# Reading the interface of a minibinder against an N-acetyltransferase

The target is an N-acetyltransferase from Bacillota, possibly one domain of it: MLSAFIFPSSQQGHGIGTWVTEITRDFAFEELKLHRLELNVYSFNPRAEKVYLKAGFKREGIRRDAIMDENNYADDILMAILESDWRKMK

The starting minibinder has 63 residues: DLTLREIIAILAAELRRRGSESEDEEEAISKAKLSKSFRKRLRKYQKEYGGMSFEEAARAFLA

Here is the predicted structure of the unmutated complex.
């Protein structure tokens, strides 16, 4: 698998994950008119969770030790954002 | 209810509706069946991340 992307340097300290998440969130609510958008993130990936929190997602639940990464267990964290949450953001 | 990954796939598919990955990203945005206001926002994103398509960025983030 050839797949180490080298991300372009962010001009304001924003990573590519932030931009993907925010544009996708906006698409879901503006174009698709969804009420709720959800995701799962594993606890060994705290950087992704920070991206999602910044985009307005909130934790809703945790499945403890639901996934194994090599020799370590991790939690499966459910997060979601509602249309009403999104509308309150500037 | 849909997941973030599913919405990413829908948006990426919408941007590729004409079946050409070699098209300029701005051209793909112009041809997409999206509202005018959302197309403007998507162009702002593209401009700020110069040269990387939405699909490339999503693939890198989700890998």
């Amino acid at each position: 698998m050839l797949s180490a992307f080298i991300f372009p340097s962010s001009q304001q300290g924003h990573g590519i994950g932030t931009w993907v998440t925010e544009i996708t969130r906006d698409f879901a609510f503006e174009e698709l008119k969804l009420h709720r958008l959800e995701l799962n993130v594993y606890s060994f990936n705290p950087r992704a969770e920070k991206v999602y929190l910044k985009a307005g997602f909130k934790r809703e639940g945790i499945r403890r030790d639901a996934i194994m990464d090599e020799n370590n267990y991790a939690d499966d964290i459910l997060m979601a954002i509602l249309e009403s949450d999104w509308r309150k953001m500037k | 209810d849909l997941t973030l990954r599913e919405i990413i796939a829908i948006l990426a598919a919408e941007l590729r509706r004409r079946g050409s990955e070699s098209e300029d990203e701005e051209e793909a945005i112009s041809k997409a069946k999206l509202s005018k206001s959302f197309r403007k926002r998507l162009r702002k994103y593209q401009k700020e991340y110069g040269g990387m398509s939405f699909e490339e960025a999503a693939r890198a983030f989700l890998a």

The site centers on a target helix carrying hydrophobic I16, W19, V20, I23 and F27 alongside acidic E22, D26, E30 and E31. Beside it lies a strand running from R36 to L39.

All structures and effects on binding described here come from computational prediction, not from experiment. Each step is compared with the baseline, the best design so far, and mutations always name binder residues.

## Helix 4 and the N-terminus

Problem: What happens when E48→A in helix 3 joins F54→D, E56→A and A57→I in helix 4?

Solution: The variant ranks far worse and is dropped, with no reliable placement on the target. In the baseline, neither mutated glutamate makes a lasting contact, while A57 touches target I16 and F54 covers target V20 and I23. Burying an aspartate on that greasy patch is a plausible cause, though it is not tested alone.

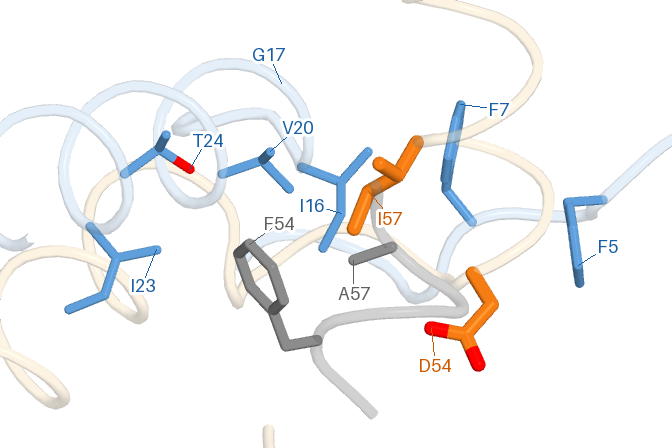
F54→D and A57→I are laid onto the earlier pose near target I16, V20 and I23, with old side chains gray, new ones orange and target residues blue. Here and below, any dashes link polar atoms that lie close in one sampled model; a bond that most other predictions lack is treated as absent in the text.

Problem: How does D1→S, at the tip of the opening loop, fare?

Solution: It comes out ahead in the prediction and becomes the baseline. Serine still rests against target R36 and adds a hydrogen bond to target E38. A neutral hydroxyl probably suits that acidic neighbor better than another negative charge does.

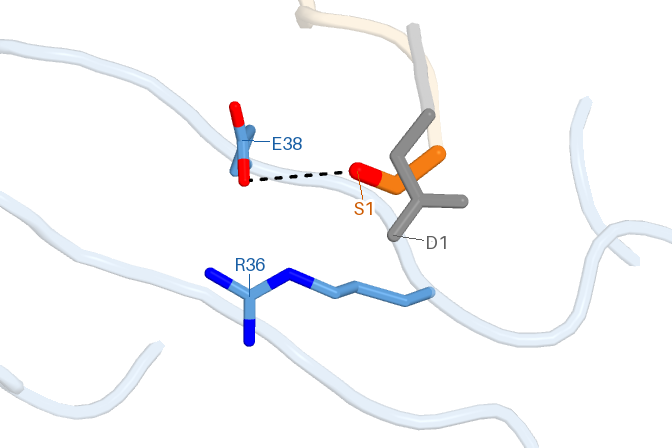
D1→S is shown beside target R36 and E38.

Problem: What does S1→L do at the same position?

Solution: Computed binding goes down, so serine stays. Leucine's side chain cannot hydrogen-bond to target E38 and only grazes R36, suggesting that hydrophobic bulk offers little at this charged edge.

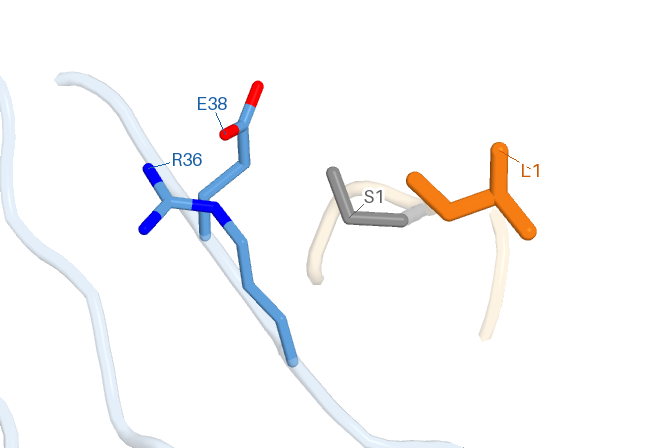
S1→L appears with target R36 and E38.

## Along the target helix

Problem: How do R41→Q in helix 3 and A58→L and F61→M in helix 4 compare with the baseline?

Solution: Together they are computed to be strongly unfavorable and are discarded. R41 loses its packing against target I23 and its salt bridges to D26 and E30, leaving glutamine a hydrogen bond to D26. Methionine keeps target V20 but trades G17 and Y52 for F5 and F7, while position 58 still only skims V20. Either the lost charge pairing or the shifted packing could be responsible.

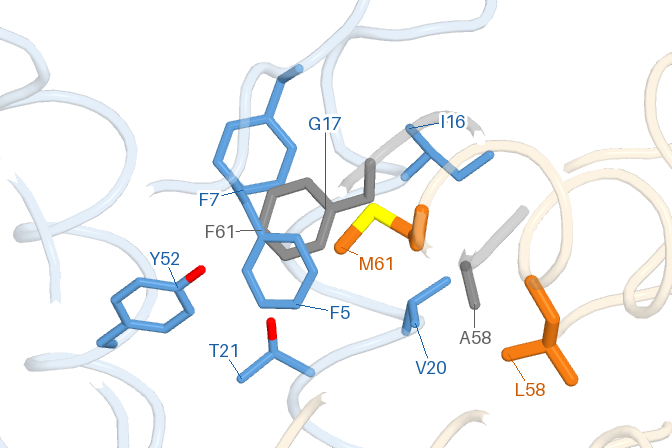
F61→M and A58→L are shown among target F5, F7, G17, V20 and Y52.

Problem: What follows from I10→R in helix 1?

Solution: The ranking hardly moves, and the baseline keeps isoleucine. Arginine largely gives up the packing against target F27 and L32, so that contact may contribute little.

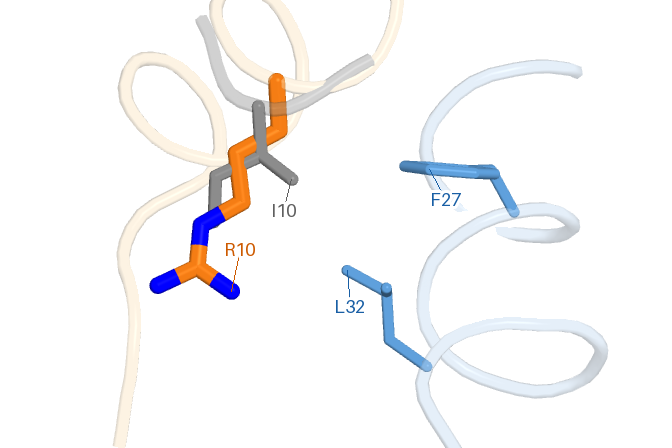
I10→R is drawn next to target F27 and L32.

Problem: Where does a step combining L4→I in helix 1 with R41→G and Y45→F in helix 3 land?

Solution: It ranks worse and is set aside. Position 4 retains its backbone hydrogen bond to target E38 but loses Y52. Glycine forfeits the salt bridges to target D26 and E30, and may loosen the helix. Phenylalanine stays on target W19 but lacks the hydroxyl that bonded to E22. Any of these losses could matter.

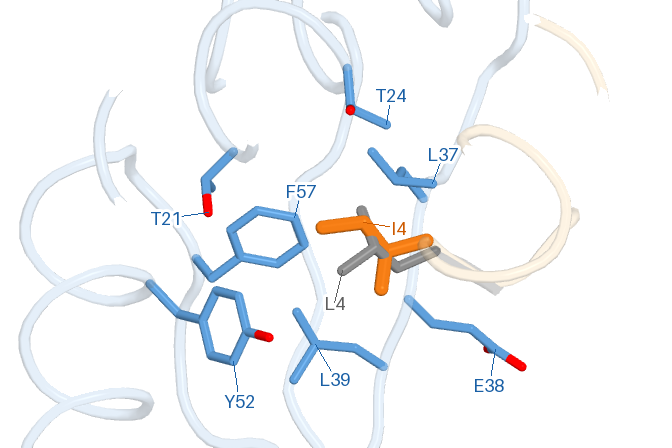
L4→I is shown with target T24, E38, L39 and Y52.

Problem: What about R41→K, Y45→R and Y49→N, all in helix 3?

Solution: This set is expected to help, and all three mutations carry forward. Lysine preserves the salt bridges to target D26 and E30. Arginine still lies against target W19 and I23, while turning the hydrogen bond with E22 into a salt bridge. Asparagine keeps target W19 but leaves G15. Better charge matching is a reasonable explanation, although no mutation is isolated.

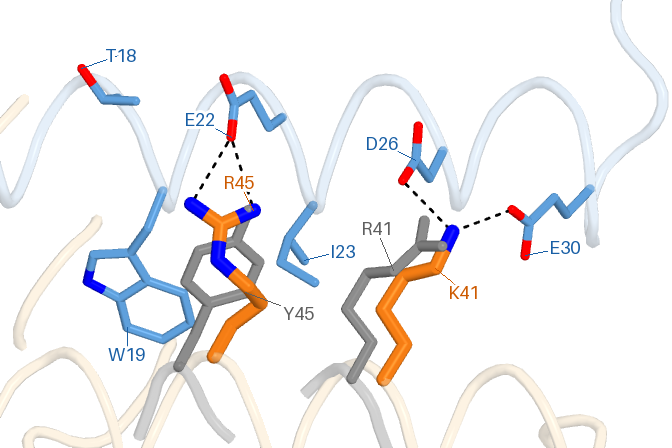
R41→K and Y45→R face target W19, E22, I23, D26 and E30.

## The hydrophobic face and its edges

Problem: How does the design respond to S1→D, I8→N, F38→I and E56→K, spread along the chain?

Solution: Computed binding falls sharply, and none is kept. Aspartate pairs with target R36 but sits near the like charge of E38. Asparagine replaces packing on target V20 and T24 with a hydrogen bond to T24. Position 38 loses target E31, and position 56 remains out of contact. Binder R45 also loses its salt bridge, so the cost may be spread across the interface.

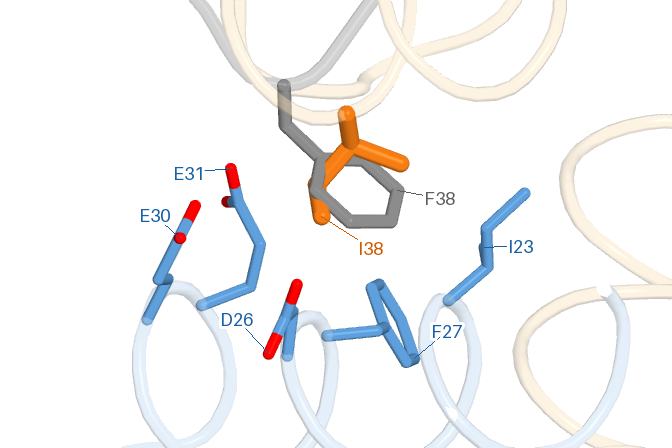
F38→I is shown against target D26, F27 and E31.

Problem: What does F38→M do by itself in helix 3?

Solution: It ranks about the same, so phenylalanine remains. Methionine reaches the same target residues, D26, F27 and E31, suggesting that a ring is not essential here. Nearby, binder S37 gains a hydrogen bond to target E30 as binder K41 slips off target I23.

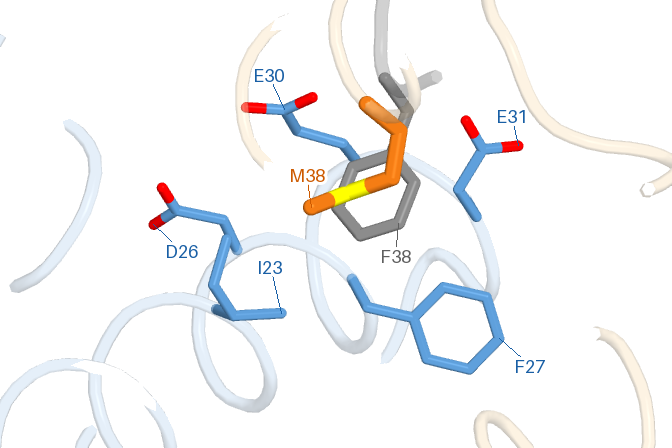
F38→M appears beside target D26, F27, E30 and E31.

Problem: How does A60→I in helix 4 compare?

Solution: The prediction is essentially level, and alanine stays. Isoleucine reaches target I16 where alanine has no lasting contact, a reminder that an added contact need not improve a design.

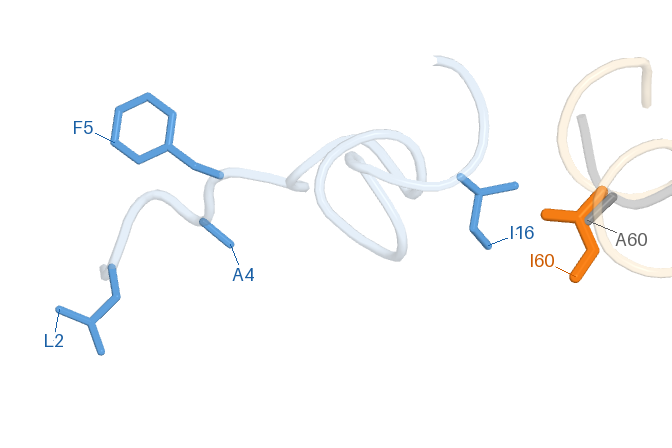
A60→I is drawn near target F5 and I16.

## Helix 1 and its neighbors

Problem: What is the effect of T3→N in the opening loop with the helical mutations I8→Y, K41→R and A60→L?

Solution: The variant comes out far behind in the prediction and is dropped. Tyrosine loses isoleucine's packing on target V20 and T24, perhaps because it is too large. Arginine keeps the salt bridges but approaches positively charged target K90. Binder N3 and L60 merely brush the surface, and S1 loses its hydrogen bond. The blame cannot be apportioned.

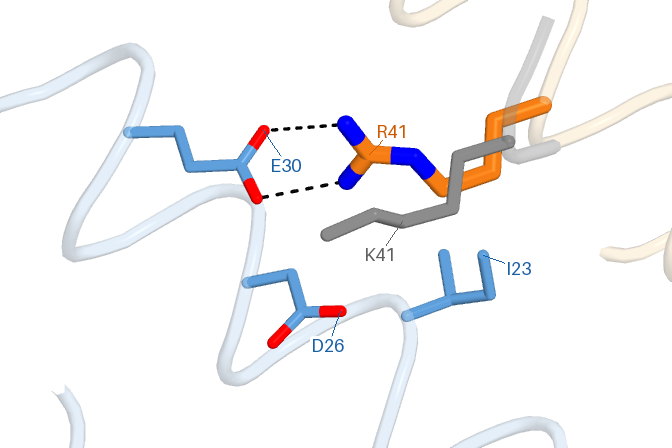
K41→R is shown with target I23, D26 and E30.

Problem: What if K41→R comes instead with L2→V, I8→V and L62→V?

Solution: This combination is expected to hurt, so the baseline stands. The valines at 2 and 8 keep their predecessors' partners, position 62 stays off the target, and arginine retains the salt bridges. Some packing disappears, between binder positions 1, 10 and 41 and target R36, L32 and D26 respectively, but the contacts offer no clear explanation.

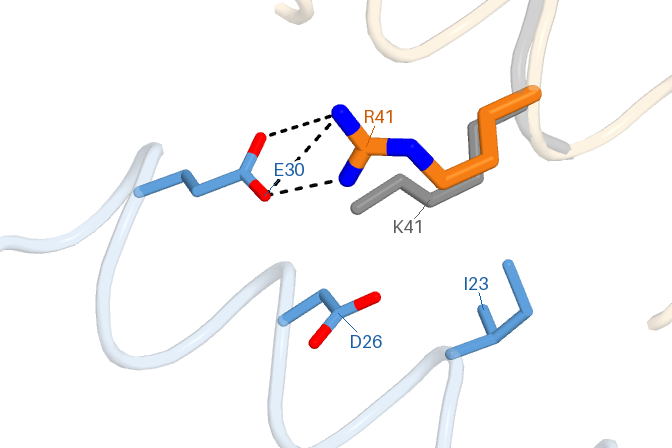
K41→R in this variant sits by target I23, D26 and E30.

Problem: How do I7→A in helix 1, Q46→V and N49→H in helix 3, and F54→Y in helix 4 fare?

Solution: They rank better and form the new baseline. Tyrosine keeps target W19 and I23, leaves V20 and adds a hydrogen bond to T24. Histidine stays against target W19, which position 46 still only grazes. Alanine surrenders extensive packing around target T24, F27 and L37, and binder S1 loses its hydrogen bond. The new hydroxyl may compensate, possibly using room that alanine frees, but this step cannot separate the effects.

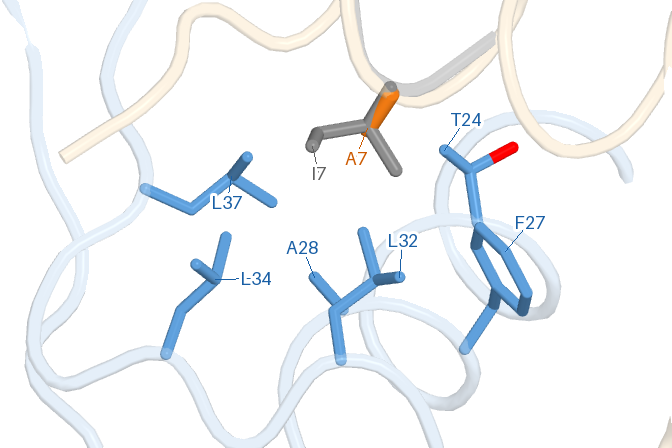
I7→A is surrounded by target T24, F27, A28, L32, L34 and L37.

## Both ends of the target helix

Problem: What comes of L34→N in a binder loop, with F38→V and F61→I in helices 3 and 4?

Solution: The step is computed to be highly unfavorable and is rejected, yielding no trustworthy bound arrangement. In the baseline, binder L34 and F38 both cover target F27 and E31, while F61 meets target G17, V20 and Y52. Trimming hydrophobic surface at both ends plausibly removes too much support.

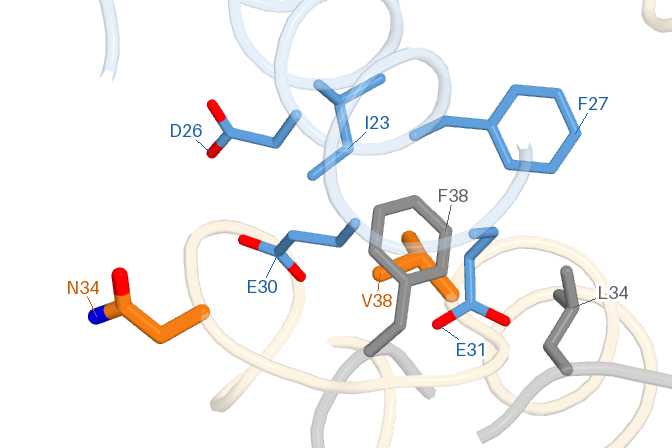
F38→V and L34→N are laid onto the earlier pose near target F27 and E31.

Problem: How does A60→I behave on this baseline?

Solution: Computed binding is again about unchanged, and the mutation is not adopted. Alanine now touches target I16 already, and isoleucine finds no further partner.

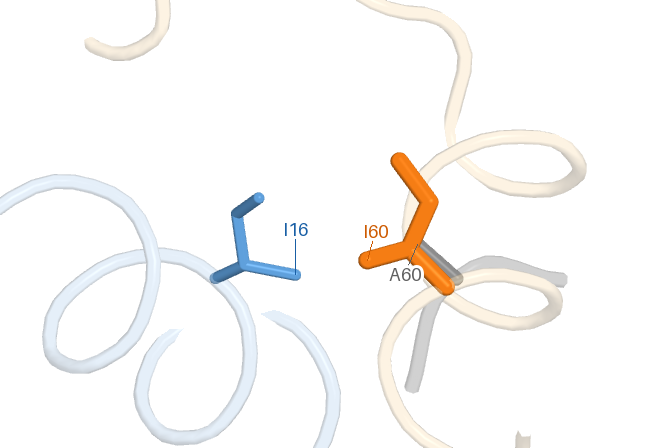
A60→I is shown beside target I16.

Problem: What results from S1→E at the N-terminus with R45→N and H49→I in helix 3?

Solution: The variant ranks worse, leaving the baseline in place. Glutamate, like aspartate, pairs with target R36 while crowding the negative charge of E38. Positions 45 and 49 both stay on target W19, where asparagine adds a hydrogen bond, but the salt bridge to E22 is gone. Poorer charge matching may explain the decline.

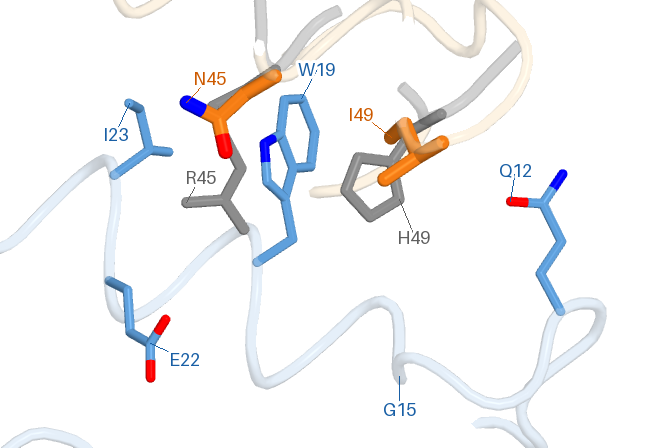
R45→N and H49→I appear with target W19 and E22.

## The whole interface

The best design carries D1→S, I7→A, R41→K, Y45→R, Q46→V, Y49→H and F54→Y, and ranks far better than the start, with a confidently predicted interface.

Its sequence is: SLTLREAIAILAAELRRRGSESEDEEEAISKAKLSKSFRKKLRKRVKEHGGMSYEEAARAFLA

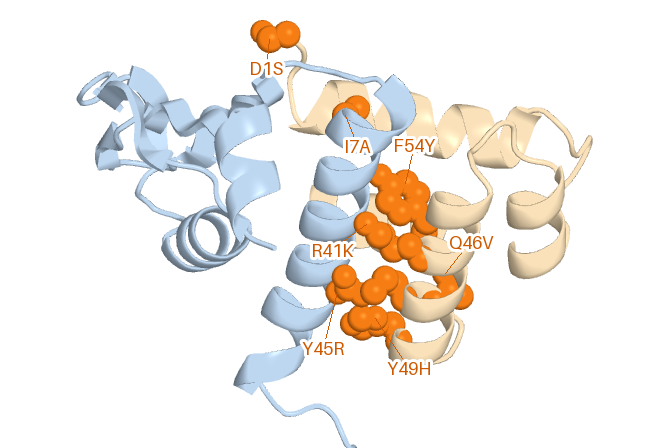
The final complex shows the target in pale blue and the binder in pale orange, with side chains that differ from the start as orange spheres.

The predictions favor a hydrophobic face bordered by positive charge. Binder L2 and L4 pair through their backbones with target E38, and a mid-sized aliphatic side chain at 8 covers target V20 and T24. Binder L11, L34 and F38 gather on target F27, with methionine tolerated at 38. Aromatic Y54 and F61 cover the other end of the helix, the tyrosine also bonding to target T24. Along the acidic border, the favored design sets K41 against target D26 and E30, and R45 against E22. Position 1 does best with small, neutral serine.

Acidic or bulky hydrophobic residues at 1 are computed to be unfavorable, and extra bulk at 60 brings no predicted gain. With less certainty, because these mutations come in groups, the predictions also argue against removing positive charge at 41 or 45, placing aspartate at 54, putting asparagine or tyrosine at 8, and shrinking the large side chains at 38 and 61 to short, branched ones.